The target is intraflagellar transport protein 81 homolog isoform X1 from Aculeata, possibly a single domain of it.

Target sequence: MSENVKFIVTEINKLLGRNYSIIGFNILNTEDLLQILCSVLMKIQQQDSDTDIKLNSPEENSIYVLTALRILNYQSDVDPILFRQGLVRGEVEIIHPILKWLLMHIDTVQKRTYLSQFLVKVRYQSFFTT

Starting nanobody, numbered sequentially along the chain: QVQLVESGGSLVQPGGSLRLSCAASGRTFSNFAMGWFRQAPGKEREFVAAISLSGGTTNYADSAKGRFTLSRDNTKNTVYLQMNSLKPDDTAVYYCAAGVIFGGYMEPEFAAYWGQGTQVTVSS

In silico complex, binder last:
């Protein structure tokens, strides 16, 4: 059992008001795991913006995650095609590192999300080129 | 699954007004934020405006603020871009997109659906 999973569960329970056990979190199906990631990102936005989002499929969930990670400048050494496929499929190897990163840096991530609505299109265009 | 059709583009004089429409077909319109982008000849596609699912939040590029107004009518599955005080620099193909907003922006690379565009030309 990884200390990463213990950290993720502790922080998700605090952030989302949940009571997952480590065992209960580890047996979540892949669709539920992706939905938890989306819930974390929605919580980050609620402190900084008024957002109304309905996500009905793994594909829609993955688009939301990709959009958020682009704005937050998340870095991954996974091939972009495989990364997107792993998001849609709810793969632990893709999702747990994202959750850990978001939760470890939660205050910075919330601030960056708030500031993005004021940042100029220069940063928007820079996200495109990287 | 979703098809977007822009309309309303035309030739107008500087200072004029134009209203663009983007009609969505398909059953998932109400699941998406909607945005407008534009691309002038020889330039990159740039963000113009985006509106949230409920219509409660709108964001505009600096070049559009104060002149353009974005609205949506979920009963008609349509978004509208009212463009006032048009300038020659507004000449472009205008594209409607469906996707999600994070931090006030829609990422065009990850937009789920795009329209084919409508030409706006502002010249005397």
């Amino acid at each position: 059992m990884s200390e990463n999973v213990k950290f993720i569960v502790t922080e998700i329970n605090k952030l989302l008001g949940r009571n997952y056990s480590i065992i209960g979190f580890n047996i979540l199906n892949t669709e539920d795991l992706l939905q938890i990631l989306c819930s974390v990102l929605m919580k980050i936005q609620q402190q900084d913006s008024d957002t109304d989002i309905k996500l009905n499929s793994p594909e829609e969930n993955s688009i939301y995650v990709l959009t958020a990670l682009r704005i937050l400048n998340y870095q991954s050494d996974v091939d972009p095609i495989l990364f997107r496929q792993g998001l849609v499929r709810g793969e632990v190897e893709i999702i747990h590192p994202i959750l850990k990163w978001l939760l470890m840096h939660i205050d910075t991530v919330q601030k960056r999300t708030y500031l993005s609505q004021f940042l100029v299109k220069v940063r928007y265009q820079s996200f495109f080129t990287t | 699954q979703v098809q977007l059709v822009e309309s309303g583009g035309s030739l107008v004089q500087p200072g004029g007004s134009l209203r663009l429409s983007c009609a969505a077909s398909g059953r998932t319109f109400s699941n998406f934020a909607m945005g407008w982008f534009r691309q002038a000849p020889g330039k990159e596609r740039e963000f113009v405006a985006a509106i949230s699912l409920s219509g409660g939040t709108t964001n505009y590029a600096d070049s559009a603020k104060g002149r353009f107004t974005l609205s949506r009518d979920n009963t008609k599955n349509t978004v509208y871009l009212q463009m006032n005080s048009l300038k020659p620099d507004d000449t472009a193909v205008y594209y409607c997109a469906a996707g999600v907003i994070f931090g006030g922006y829609m990422e065009p690379e990850f937009a789920a659906y795009w329209g084919q565009g409508t030409q706006v030309t502002v010249s005397s």

All structures and outcomes here come from computational prediction, so real binding may differ.

## Step 1: Positions 102 and 107

Q: What happens when the binder's CDR3 takes F102V and E107P?

A: A large predicted loss, with no reliable pose. The binder's Phe102 nestles among the target's Leu41, Gln45, Tyr64, Thr67, Ala68, Ile71, Leu72 and Thr113, while its Glu107 rests against target Arg70. Valine probably underfills that mostly hydrophobic pocket, though proline could also distort the loop. The starting design remains the incumbent.

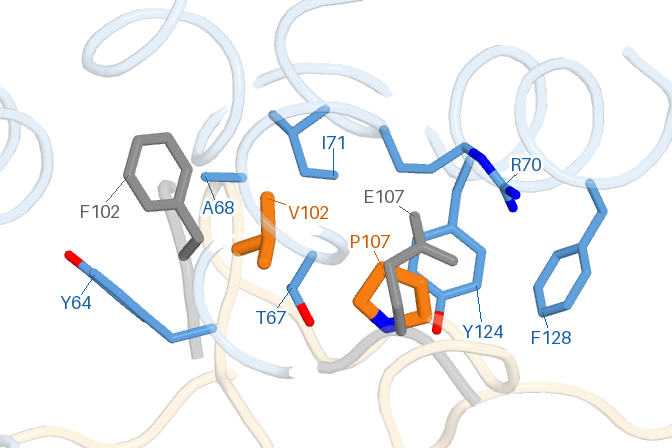
F102V and E107P laid onto the earlier pose near target Tyr64, Arg70 and Ile71, with old side chains gray, new ones orange and target residues blue. In every panel, a dashed line is a polar contact in that particular model; the text goes by what most predictions agree on, which may be fewer bonds.

## Step 2: Positions 100 and 107

Q: How do V100S and E107V, both in CDR3, fare?

A: They outperform the start in silico and form the new incumbent. Val107 extends the old Arg70 contact to the target's Thr67 and Ile71, suggesting that a nonpolar group suits this helix face. Ser100 keeps valine's contacts with target Ile63 and Tyr64 but drops Thr67. The binder's Gly103 also loses a backbone hydrogen bond to target Gln117.

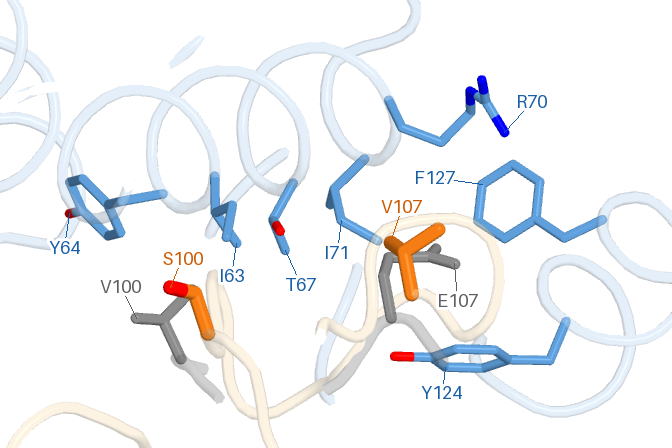
E107V and V100S beside target Ile63, Tyr64, Thr67, Arg70 and Ile71.

## Step 3: Positions 54 and 106

Q: What about S54K in CDR2 with M106F in CDR3?

A: The pair is predicted to boost binding and is carried forward. Ser54 only grazed the target's Asp50, whereas Lys54 lies against it and makes a backbone hydrogen bond. Met106 had no stable partner, but Phe106 bonds through its backbone to target Tyr124. The binder's Tyr105 gains target Val122, while Gly103 loses its bond to target Gln45. Since both new bonds use the backbone, the side chains may help by positioning their loops.

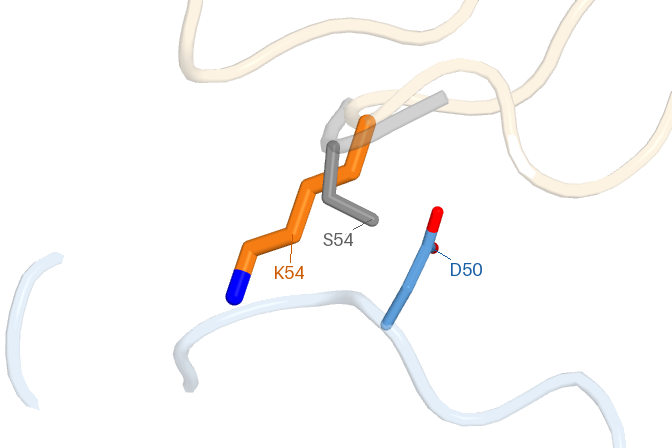
S54K next to target Asp50.

## Step 4: Positions 106 and 109

Q: Where do the CDR3 changes F106L and E109R lead?

A: To a steep predicted loss and no trustworthy pose. In the incumbent, Phe106 bonds to the target's Tyr124 and Glu109 forms a salt bridge with its Arg70. Arginine would turn that attraction into repulsion, a plausible cause, although leucine may contribute.

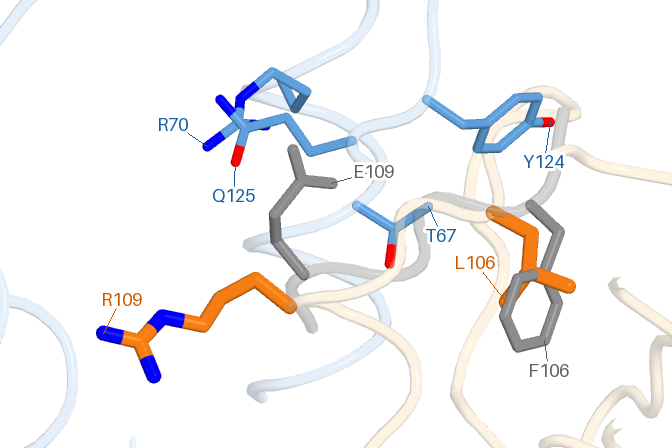
E109R and F106L superimposed on the earlier pose, near target Arg70 and Tyr124.

## Step 5: Positions 32 and 99

Q: What follows from two tyrosines, F32Y in CDR1 and G99Y in CDR3?

A: They are predicted to be severely damaging, and the binder finds no convincing placement. Phe32 normally leans on the target's Glu60, and Gly99 just brushes its Ile63. Tyr32 adds only a hydroxyl, whereas Tyr99 puts a whole ring where there was no side chain, making it the likelier problem.

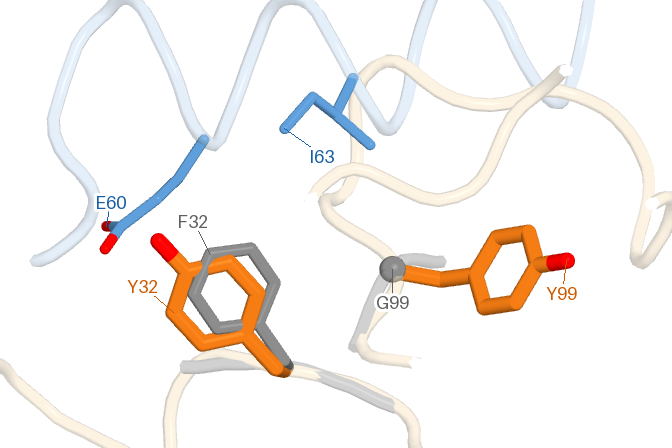
F32Y and G99Y overlaid on the earlier pose by target Glu60 and Ile63.

## Step 6: Positions 106 and 107

Q: What if F106M and V107E restore two original CDR3 residues?

A: The variant underperforms badly in silico. Glu107 gains a salt bridge to the target's Arg70 but gives up Thr67 and Ile71, and Met106 loses the bond to target Tyr124. The binder's Phe47 and Tyr105 let go of Tyr124 and Val122 respectively, though Gly103 recovers its bond to target Gln45. The added polar contacts apparently cannot replace the lost packing.

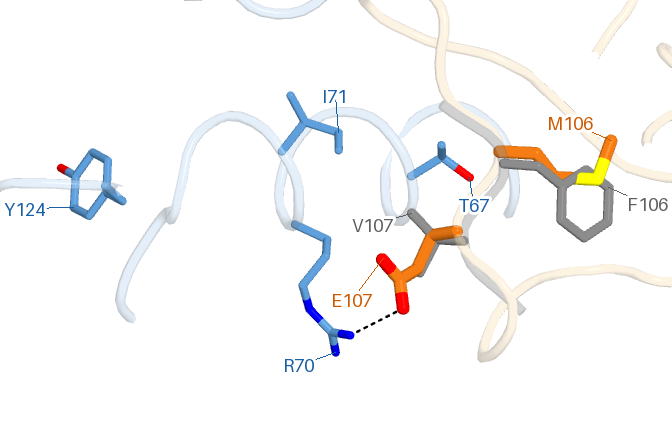
V107E and F106M with target Thr67, Arg70, Ile71 and Tyr124.

## Step 7: Positions 52 and 108

Q: How does the binder respond to S52N in CDR2 and P108T in CDR3?

A: With a large predicted loss and a shifted pose. Thr108 retains proline's contact with the target's Tyr124 and adds hydrogen bonds to the backbone of its Arg123. However, Asn52 loses serine's bond to target Asp50, and the binder's Asn31 and Ser100 disengage from target Glu60 and Ile63. Local gains seem to be outweighed by losses elsewhere.

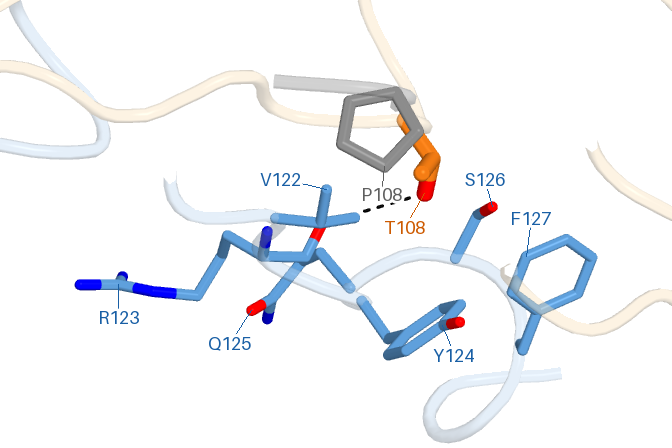
P108T alongside target Val122 through Phe127.

## Step 8: Positions 31 and 105

Q: What comes of N31H in CDR1 and Y105W in CDR3?

A: A predicted gain, making this the incumbent. His31 preserves asparagine's hydrogen bond and packing with the target's Glu60. Trp105 keeps target Ile71 and Val122 and adds packing against Ser116, Val120 and Tyr124, holding the bond to Ser116's backbone while losing the one to Leu119's. The binder's Gly103 regains its bonds to target Gln45 and Gln117. The broader indole ring probably covers this largely nonpolar patch better, though neither change is tested alone.

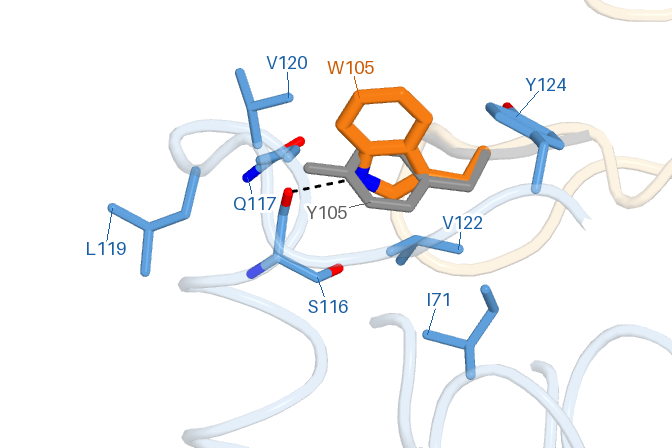
Y105W among target Ile71, Ser116, Val120, Val122 and Tyr124.

## Step 9: Positions 52 and 109

Q: What is the effect of S52D in CDR2 with E109G in CDR3?

A: They are predicted to diminish binding sharply, leaving no dependable pose. Glycine removes the salt bridge from the binder's Glu109 to the target's Arg70. Aspartate brings a negative charge near target Asp50, which Ser52 only skims in this incumbent. Either could be responsible.

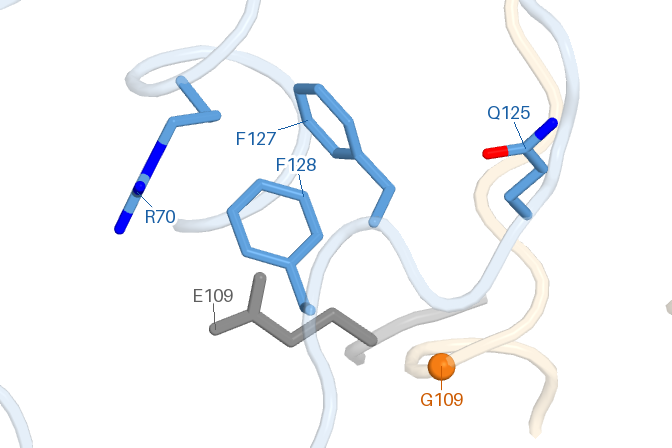
E109G near target Arg70, Gln125, Phe127 and Phe128.

## Step 10: Positions 53 and 108

Q: How do two asparagines fare, L53N in CDR2 and P108N in CDR3?

A: They underperform heavily in silico, with no credible pose. The incumbent's Leu53 sits against the target's Asp50 and Thr51, and its Pro108 against Tyr124. Both changes trade a nonpolar surface for a polar amide, and losing proline may also loosen CDR3.

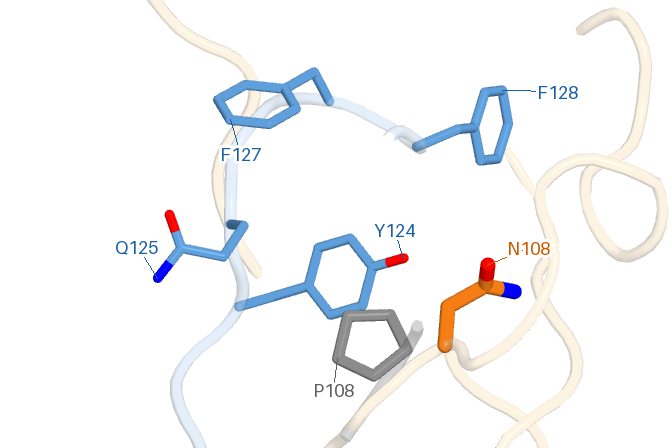
P108N near target Tyr124, Gln125, Phe127 and Phe128.

## Step 11: Positions 32 and 110

Q: What if F32Y is paired with F110S in CDR3?

A: The predicted loss is large. Tyr32 still contacts the target's Glu60, much as phenylalanine did. Phe110 covered target Leu66, Thr67 and Arg70, whereas Ser110 keeps Leu66, hydrogen-bonds to Thr67 and loses Arg70. The binder's Trp105 also slips off target Ile71 and Tyr124. Removing the ring at 110 looks like the main cost, though the hydroxyl at 32 is not cleared.

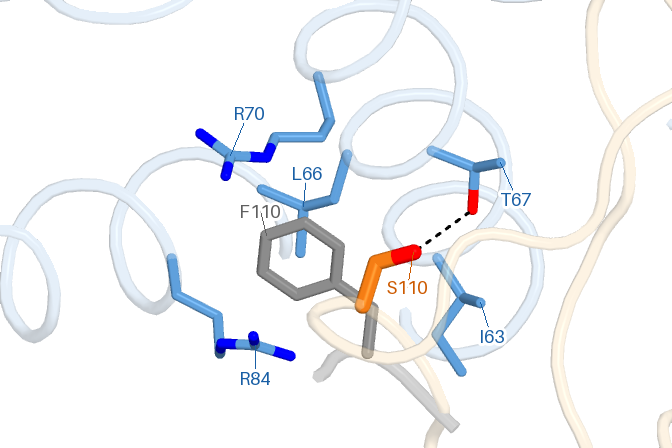
F110S facing target Leu66, Thr67 and Arg70.

## Step 12: Positions 31 and 53

Q: What do H31D in CDR1 and L53F in CDR2 do?

A: They are predicted to be damaging, though less so than the previous pair. Asp31 touches the target's Asn56 and Glu60, but replaces histidine's hydrogen bond to Glu60 with a nearby like charge. Phe53 loses leucine's contacts with target Asp50 and Thr51, so extra hydrophobic bulk does not appear to fit there.

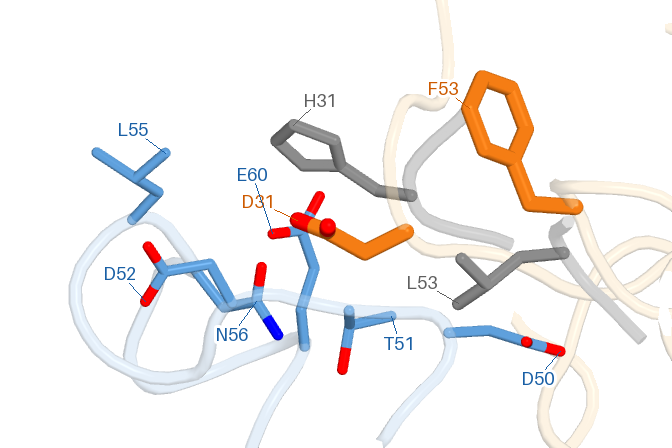
H31D and L53F near target Asp50, Thr51, Asn56 and Glu60.

## Step 13: Positions 100 and 102

Q: What happens when CDR3 takes S100A and F102G?

A: Predicted binding diminishes greatly, and no pose is convincing. The incumbent's Ser100 touches the target's Ile63, Tyr64 and Thr67, and alanine removes just its hydroxyl. Glycine takes the entire Phe102 ring out of its pocket, presumably the greater disturbance.

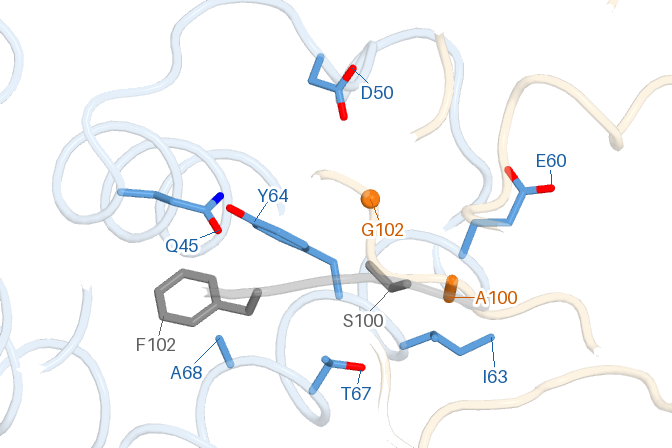
F102G and S100A placed on the earlier pose, near target Gln45, Ile63, Tyr64 and Thr67.

## Step 14: Positions 32 and 102

Q: And F32M in CDR1 together with F102A in CDR3?

A: This too is a large predicted loss without a reliable pose. Methionine replaces the ring that rests on the target's Glu60, and alanine leaves the pocket around target Tyr64 and Ile71 mostly empty. Valine, glycine and alanine at 102 all accompany the same collapse, which implicates the missing phenylalanine, although each comes with a second change.

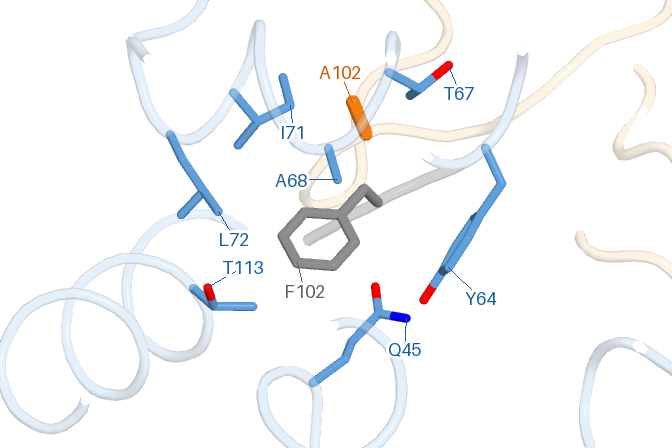
F102A amid target Gln45, Tyr64, Ala68, Ile71, Leu72 and Thr113.

## Step 15: Positions 101 and 108

Q: How does CDR3 take I101Y and P108A?

A: The variant underperforms the incumbent in silico. Like isoleucine, Tyr101 hardly engages the target's Gln45 and Tyr64. Ala108 loses proline's packing on target Tyr124 and only brushes Phe127 and Phe128. The binder's His31 and Trp105 also release target Glu60 and Val122, hinting that the changes alter how the whole binder sits.

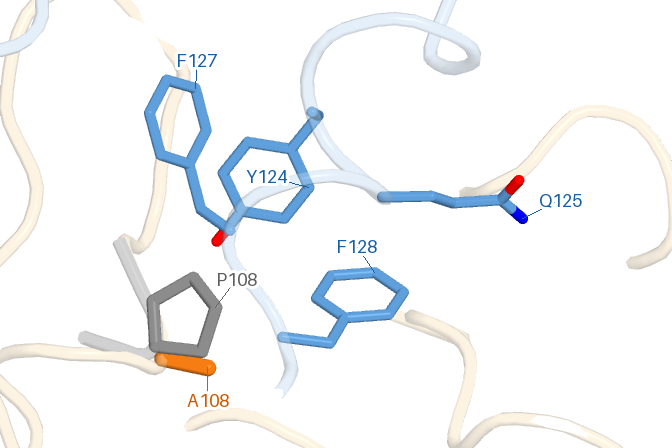
P108A near target Tyr124, Phe127 and Phe128.

## Step 16: Positions 99 and 103

Q: What results from replacing two CDR3 glycines through G99L and G103S?

A: The pair is predicted to be highly damaging, and the pose becomes uncertain. The incumbent's Gly103 makes backbone hydrogen bonds to the target's Gln45, Ser116 and Gln117, a close approach that may leave no room for a side chain. Leucine at 99, beside target Ile63, could crowd the loop, as tyrosine may have done.

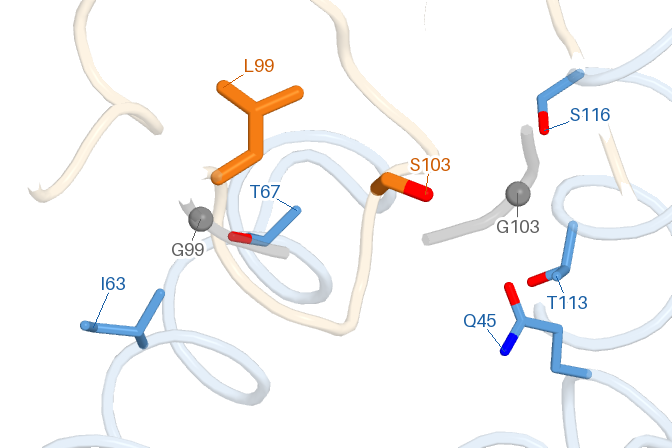
G103S and G99L mapped onto the earlier pose, near target Gln45, Ile63 and Ser116.

## What the predictions favor

The best design is the incumbent from step 8, carrying N31H, S54K, V100S, Y105W, M106F and E107V. It far outperforms the start in silico, with a confidently modelled interface.

Final sequence: QVQLVESGGSLVQPGGSLRLSCAASGRTFSHFAMGWFRQAPGKEREFVAAISLKGGTTNYADSAKGRFTLSRDNTKNTVYLQMNSLKPDDTAVYYCAAGSIFGGWFVPEFAAYWGQGTQVTVSS

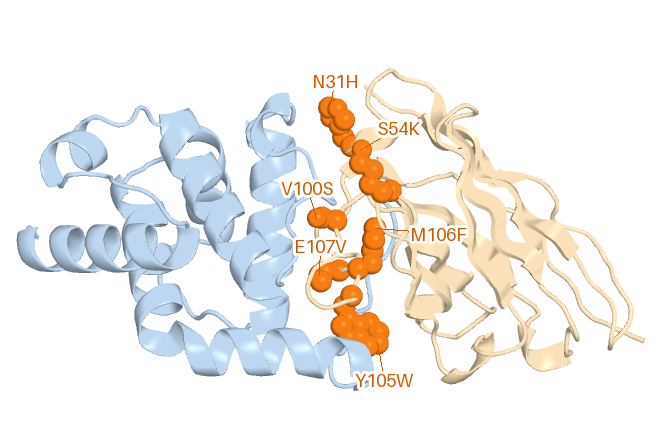
The final complex, with the target pale blue, the binder pale orange and side chains that differ from the start as orange spheres.

The predictions favor an interface carried by CDR3: Phe102 in the target's hydrophobic pocket, Gly103 free to make backbone bonds, and a broad aromatic at 105 reaching toward target Val120, Val122 and Tyr124. Around target Arg70, they favor a small nonpolar residue at 107, an acid at 109 and an aromatic ring at 110. Phe106 and Pro108 engage target Tyr124, helped by the framework's Phe37 and Phe47.

At the acidic edge, the favored binder offers target Glu60 a hydrogen-bonding residue at 31 and phenylalanine at 32, and meets target Asp50 with Leu53 and Lys54. Since all changes come in pairs, these individual preferences remain inferences. The predictions argue against shrinking 102 or 110, adding bulk at 99, replacing Pro108, placing like charges near target Asp50, Glu60 or Arg70, and trading broad packing for an isolated polar bond.